# Side-chain replacements in a minibinder against a STAS/SEC14 domain protein

The binder covers a surface with two parts: a helical patch rich in isoleucine and other hydrophobic residues, and neighboring loops that offer serines, acidic side chains and backbone groups. This surface belongs to a STAS/SEC14 domain-containing protein from Flavobacteriaceae.

Target sequence: MTIKNSSILNNTHHHYKTNLGDVFFFDHYFIAEFKEGLDIDYSSFEEIHGLIKKHYGNSPFAFIANRINSYSIVLPDAARFNTTFPNCKAYAIIAYSAITEKIYQIENHFFHFNRQIFSNIHEAIIWVESSLHPKK

Starting binder, 79 residues: MSKEEREPRIFVKDIIYAAAADPRVRRRVKRLIRVFPLISRNKQEAIDEVERLIDEVAGISPEARDNLEFLLSLIKEIQ

Binder helix 1 lies against target loop residues D39, S70, Y71 and S72 and the hydrophobic L75, P76, I99, I103, I106 and F110. Binder helix 4 meets target K102, I106 and H109.

All structures and outcomes here are predicted by a model, and none is measured. Each design makes its replacements in the best design so far and is compared with it.

## F11->Y + E63->N

Q: Binder F11, in helix 1, rests against target Y71, S72, I99 and I103, while binder E63, in helix 4, hydrogen-bonds to target H109. What do these replacements do?

A: They are predicted to be roughly neutral, and the starting design stays. The tyrosine keeps only the isoleucine contacts, and the asparagine has no steady partner. The bond to target H109 seems dispensable.

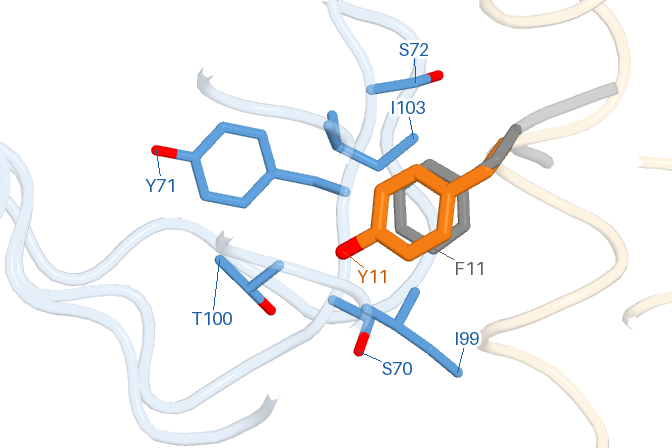
F11->Y, with the old side chain in gray, the new one in orange and target residues, including Y71, I99 and I103, in blue. Each close-up shows one of several predicted models, with close polar atoms joined by dashes; the description keeps to bonds found in a majority of the models.

## I10->N + N67->L

Q: Binder I10, in helix 1, touches target S70 and Y71 and forms a backbone hydrogen bond to S72. Binder N67, in helix 4, grazes target I106. How does reversing their polarities fare?

A: The design ranks worse and is dropped. It cannot be placed confidently on the target, so contacts cannot explain the result.

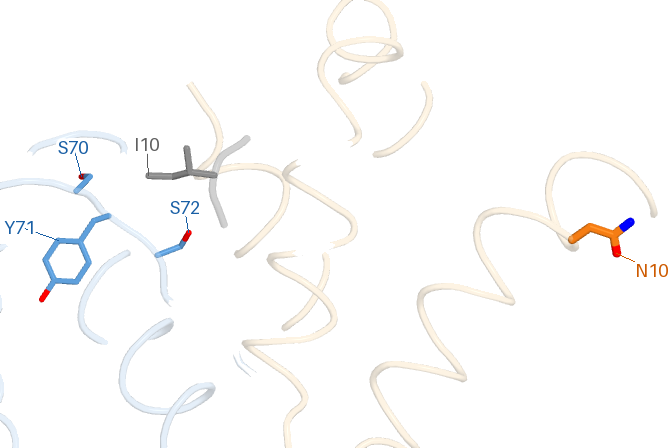
I10->N laid onto the earlier pose, beside target S70, Y71 and S72.

## D14->T

Q: Binder D14, in helix 1, lies against target L75. What happens with threonine here?

A: The design ranks far better and becomes the best so far. Threonine hydrogen-bonds to the backbone of target I73 and touches L75 and I103. It probably spares the cost of burying a charge, offering a methyl group to the hydrophobic patch and a hydroxyl to the loop. Among other shifts, binder E7 gains a hydrogen bond to target T100.

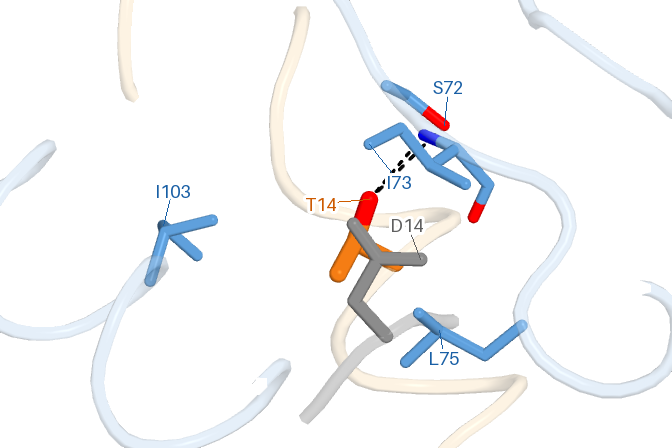
D14->T with target S72, I73, L75 and I103.

## K13->E + A18->L

Q: In helix 1, binder K13 forms a salt bridge with target D39, and binder A18 touches target F110. What follows from reversing the charge and enlarging the alanine?

A: This is a far poorer predicted binder, and it is discarded. Leucine reaches target I106, H109 and F110, but the salt bridge disappears. Repulsion between the glutamate and target D39 is plausible, though the leucine's bulk may share the blame.

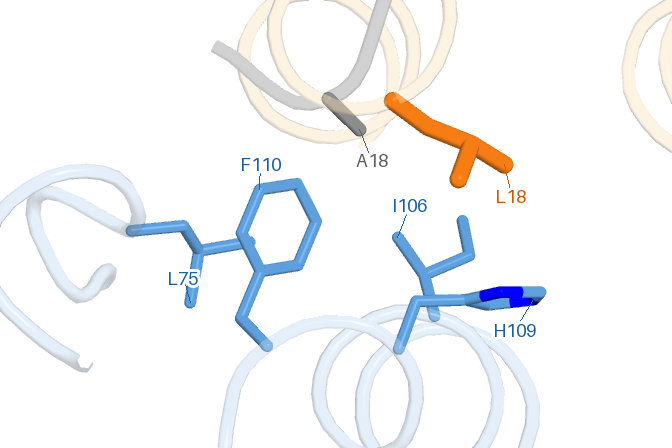
A18->L with target L75, I106, H109 and F110.

## E7->S + F70->L

Q: Binder E7, in helix 1, hydrogen-bonds to target S70, S97 and T100 and touches I99. Binder F70, in helix 4, covers target K102 and I106. How do smaller side chains compare?

A: They score below the best design so far. Serine only brushes target E36 and S70, apparently too short for the glutamate's bonds, and leucine loses target K102. Either loss could matter.

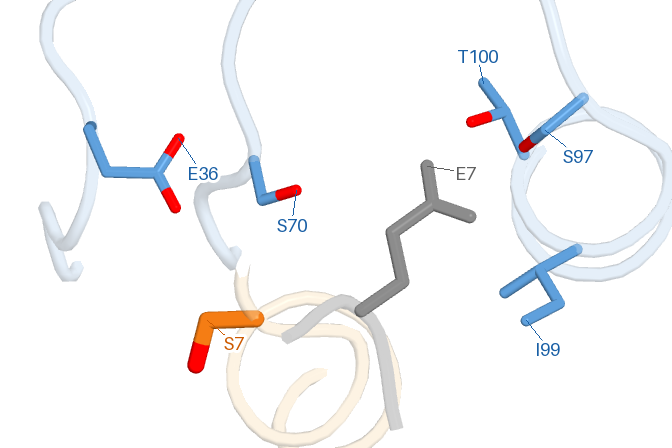
E7->S with target S70, S97, I99 and T100.

## I10->V + F70->V

Q: Binder I10 now contacts target E36, G37, S70 and Y71, and binder F70 meets target K102 and I106. What does valine at both positions do?

A: The predicted effect is negative, and the pair is dropped. Binder V10 keeps target S70 and Y71, while binder V70 keeps only target I106. Binder E7 also loses hydrogen bonds. Thinner packing may be responsible, but neither replacement is isolated.

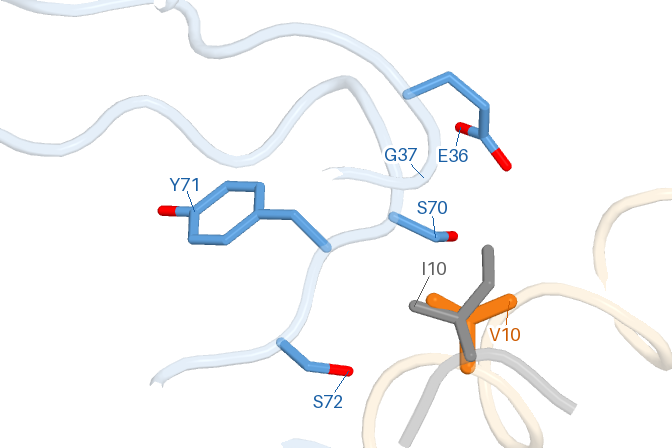
I10->V with target E36, G37, S70 and Y71.

## S40->T + R65->A

Q: Binder S40, in helix 2, and R65, in helix 4, have no steady target contact. Does replacing them matter?

A: The design ranks about the same and is not kept. Neither new residue engages the target, which probably explains the indifference.

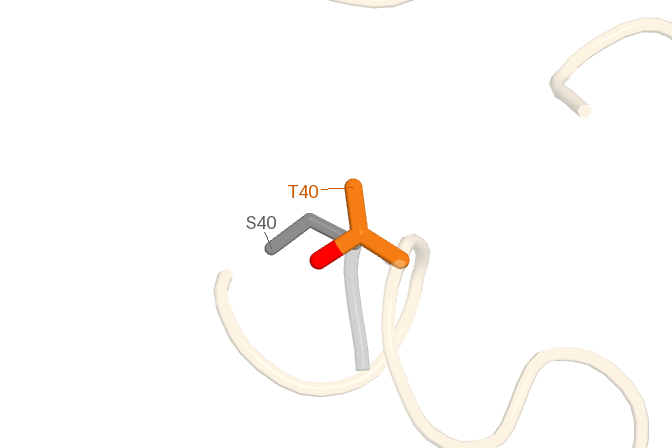
S40->T, with no target residue near enough to draw.

## K3->H + I15->W

Q: In helix 1, binder K3 skims target R67, I68, S70, Y96 and S97, and binder I15 touches target I103. How do histidine and tryptophan fare?

A: Together they are predicted to be deleterious and are set aside. Histidine has no steady partner. Tryptophan spreads over target I99, K102, I103 and I106, yet binder E7 loses its bonds to target S97 and T100. The large ring may nudge the helix away from those polar partners.

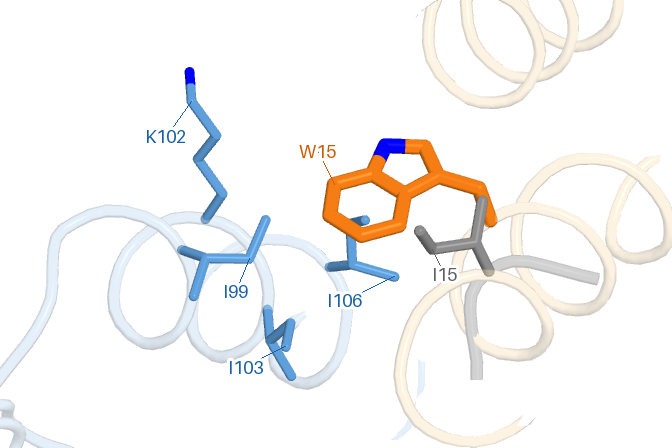
I15->W with target I99, K102, I103 and I106.

## A18->Y

Q: The methyl group of binder A18 meets target F110. What does an aromatic ring do there?

A: It ranks worse, so alanine stays. Tyrosine contacts target I106, H109 and F110 and hydrogen-bonds to H109, but binder I10, F11 and T14 each lose some packing. Fitting the ring seems to cost more along the helix than it gains locally.

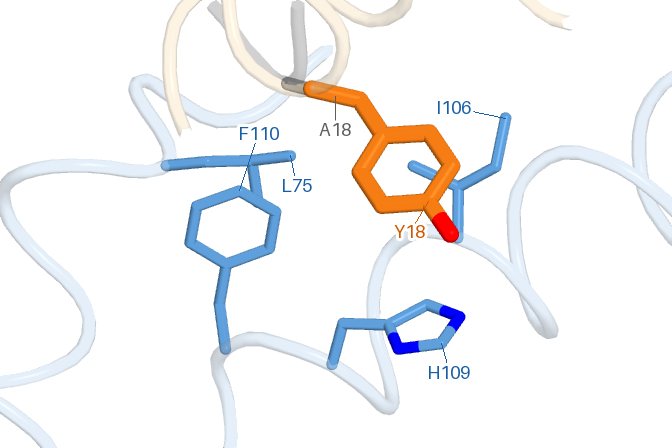
A18->Y with target L75, I106, H109 and F110.

## K3->Y + F11->W

Q: Binder K3 makes only glancing contacts, whereas binder F11 sits among target S70, Y71, I99 and I103. What comes of large aromatics at both positions?

A: The design scores far below the best so far. Tyrosine finds no steady partner, and tryptophan retains only the isoleucines. Binder R6 loses its salt bridge to target E36, and binder E7 its bonds to target S70 and S97. Tryptophan may be too large here, though it is not tested alone.

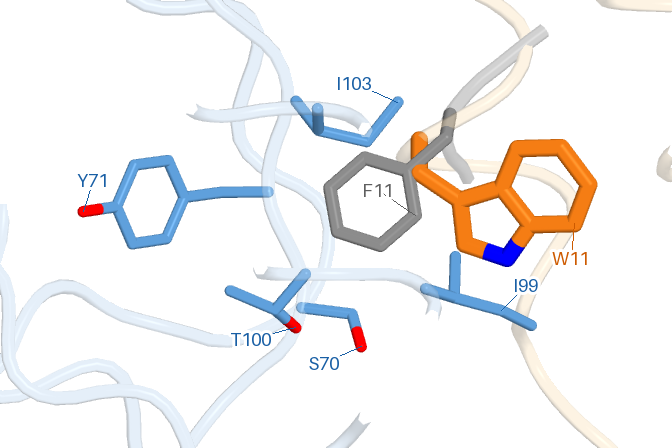
F11->W with target S70, Y71, I99 and I103.

## I10->L + K13->N

Q: Binder I10 lies on target E36, G37, S70 and Y71, and binder K13 pairs with target D39. How do an isomer and a neutral amide compare?

A: They make a poorer predicted binder and are dropped. Leucine keeps target E36 and S70 and gains a backbone hydrogen bond to S72. Asparagine hydrogen-bonds to target D39. Losing the charge pair, or isoleucine's beta-branched shape, could explain the decline.

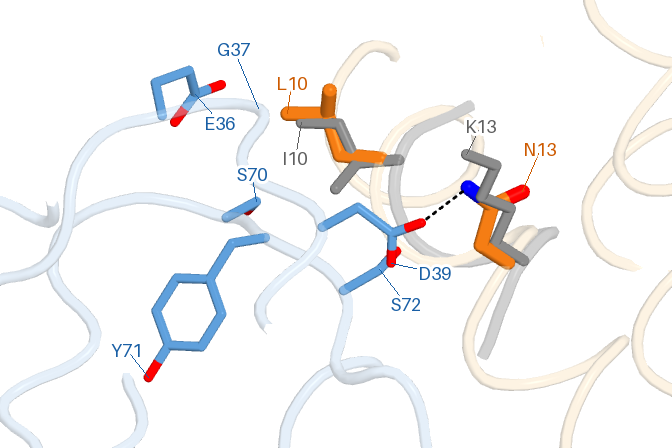
I10->L + K13->N with target E36, D39, S70 and S72.

## I15->V + E45->A

Q: Binder I15 touches target I103, while binder E45, in helix 3, has no steady target partner. What does trimming both do?

A: The predicted effect is about neutral, and the best design so far is unchanged. Valine only grazes target I103 and I106, and alanine stays off the interface. Close packing at binder position 15 appears unnecessary.

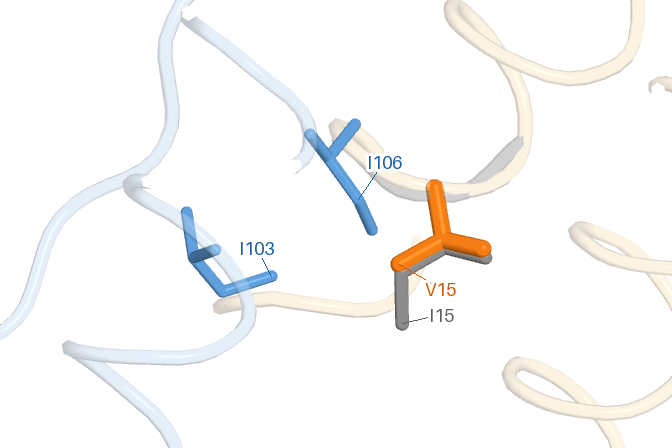
I15->V with target I103 and I106.

## E7->Y

Q: Binder E7 bonds to target S70, S97 and T100 and leans on I99. What happens with tyrosine?

A: The design ranks worse, and glutamate stays. Tyrosine keeps the contact with target I99 but none of the hydrogen bonds. This cluster of target hydroxyls probably prefers a carboxylate, which can accept several bonds at once.

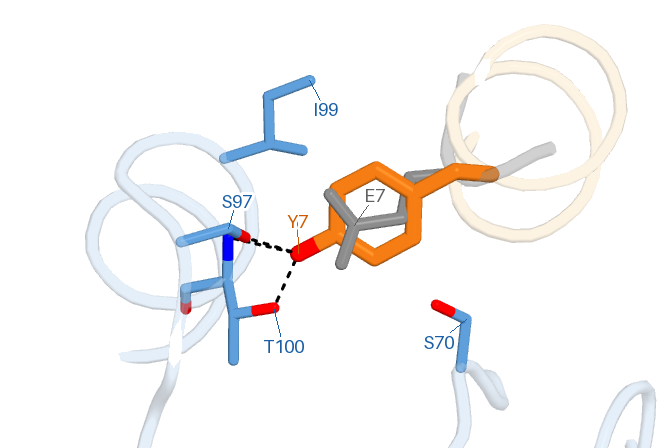
E7->Y with target S70, S97, I99 and T100.

## I10->V + R28->F

Q: Binder I10 contacts target E36, G37, S70 and Y71. Binder R28, in helix 2, has no steady target contact. How does this pair fare?

A: It is a far better predicted binder and becomes the best design so far. Valine fits against target S70, Y71 and S72, with a backbone hydrogen bond to S72. Binder F11 trades target S70 and Y71 for K102 and I106, suggesting that the helix settles differently.

Binder F28 stays off the interface, so contacts do not explain its role. The same valine ranks worse alongside F70->V, and the credit here belongs to the pair.

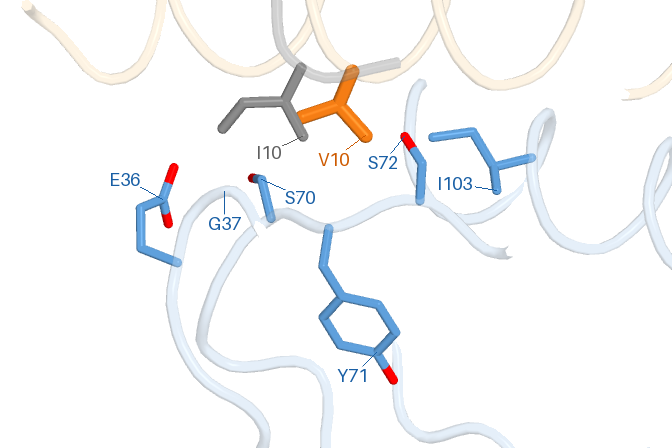
I10->V with target S70, Y71, S72 and I103.

## A18->F

Q: Binder A18 still touches target F110. What does phenylalanine do in this background?

A: It is predicted to be strongly deleterious and is discarded. No reliable placement on the target emerges, so crowding by the ring is only a guess.

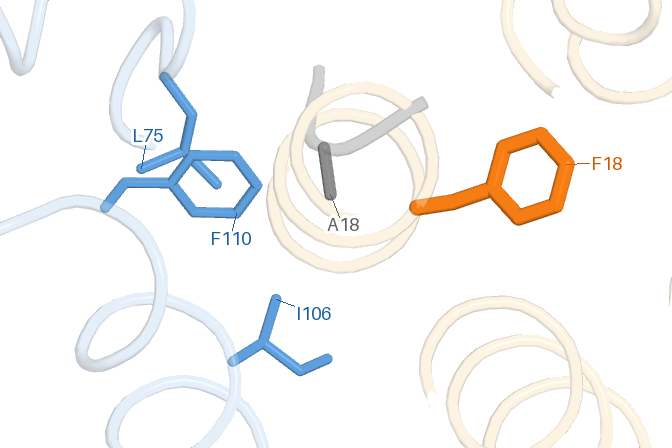
A18->F laid onto the earlier pose, beside target L75, I106 and F110.

## A18->F + E45->G

Q: Binder A18 meets target F110, and binder E45 is off the interface. What happens when glycine accompanies the same phenylalanine?

A: The design scores about level with the best so far and is not kept. The ring contacts target I106 and H109, while binder K13 loses its salt bridge. A ring can apparently be accommodated, but the contacts do not explain why glycine makes the difference.

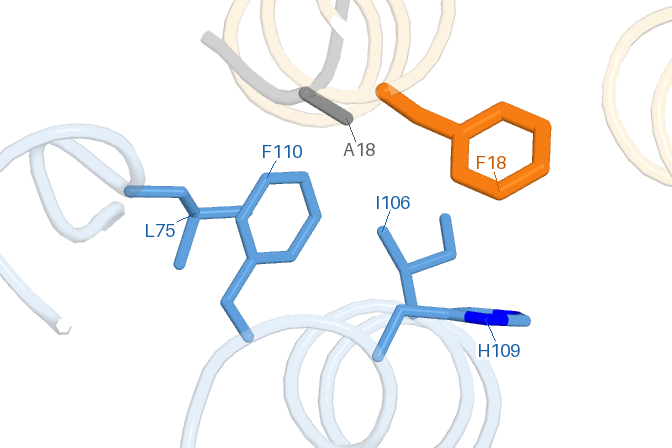
A18->F with target L75, I106, H109 and F110.

## N67->F + L74->M

Q: In helix 4, binder N67 touches target I106 and binder L74 touches target I99. How do phenylalanine and methionine compare?

A: The predicted effect is strongly negative, and both are dropped. Phenylalanine meets target F110 instead, and methionine moves to target K102, Q105 and I106. Binder V10 loses its backbone bond to target S72. The changed partners suggest a shift into a less favorable pose.

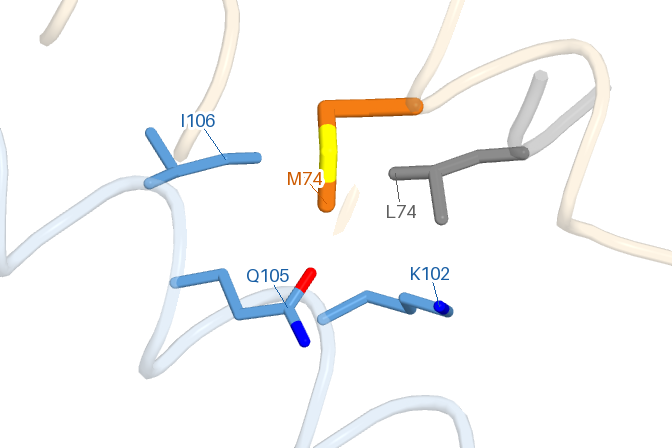
L74->M, with the old binder laid onto the new pose, beside target K102, Q105 and I106.

## S2->T + P8->K

Q: Binder S2, in a loop, has no steady target contact, and binder P8, in helix 1, rests on target I99. What do these replacements do?

A: The design ranks better and is carried forward. Threonine stays off the interface, and lysine still touches target I99. Binder V10 gains target I103 but loses its backbone bond to target S72. Removing proline may steady the helix, although the two replacements are not separated.

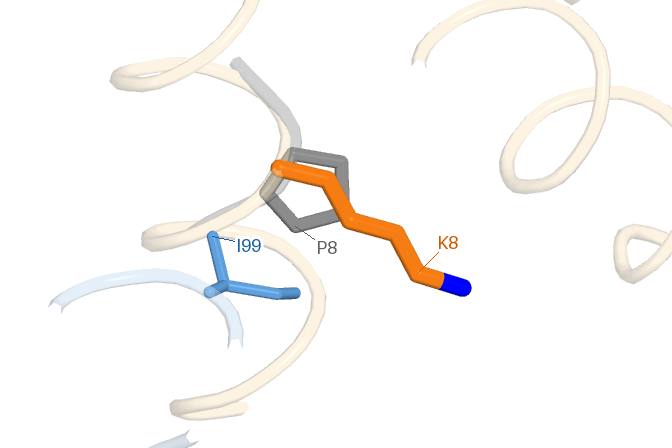
P8->K with target I99.

## N67->M + F70->E

Q: Binder N67 lies against target I106, and binder F70 against target K102. What follows from methionine beside the isoleucine and an acid beside the lysine?

A: The pair scores below the best design so far and is dropped. Both contacts persist and glutamate adds a salt bridge to target K102, while binder E63 loses target H109. The charge pair may not repay the loss of aromatic surface, though methionine could also contribute.

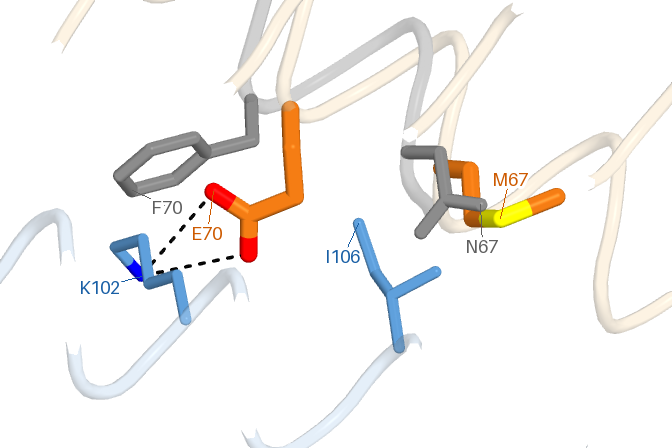
N67->M + F70->E with target K102 and I106.

## What this target wants from a binder

The best design overall carries S2->T + P8->K + I10->V + D14->T + R28->F. It ranks far better than the start, and its interface is predicted with confidence.

Final sequence: MTKEEREKRVFVKTIIYAAAADPRVRRFVKRLIRVFPLISRNKQEAIDEVERLIDEVAGISPEARDNLEFLLSLIKEIQ

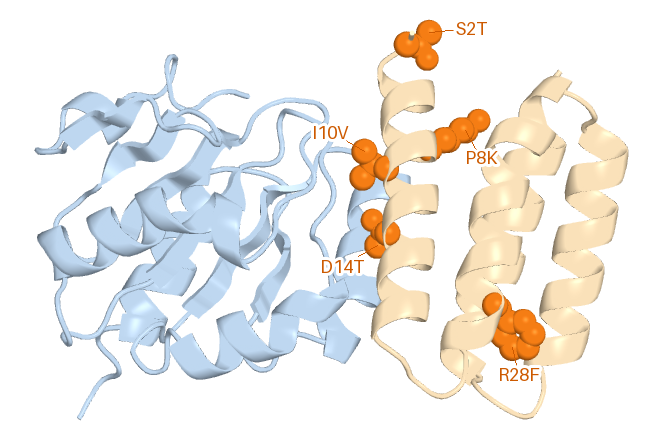
The final complex, with the target in pale blue, the binder in pale orange and side chains that differ from the start as orange spheres.

Binder helix 1 carries most of the interface. At its center, the predictions favor a small, uncharged threonine at position 14, against target I103 and I106, the only gain traced to a single replacement. They also favor binder V10, when paired with F28, against the target loop from S70 to S72, and a ring no larger than phenylalanine or tyrosine at binder position 11. Binder A18 suits target F110. Binder Y17 and A21 cover target L75 and P76, but neither is varied.

Around this core, the predictions favor polar partners: binder E7 for target S97 and binder K13 for target D39. Binder R6, also never varied, pairs with target E36. Lysine is preferred over proline at binder position 8, at least alongside T2. In helix 4, the predictions favor keeping binder N67, F70 and L74 against target I106, K102 and I99, though that evidence comes only from paired replacements.

The predictions argue against acids at binder positions 13 and 14, losing the carboxylate at 7, and tryptophan at 11 or 15. Bulk at 18 is at best neutral. Larger side chains often add local contacts while the design as a whole ranks worse, so a replacement is best judged by what happens along the entire interface.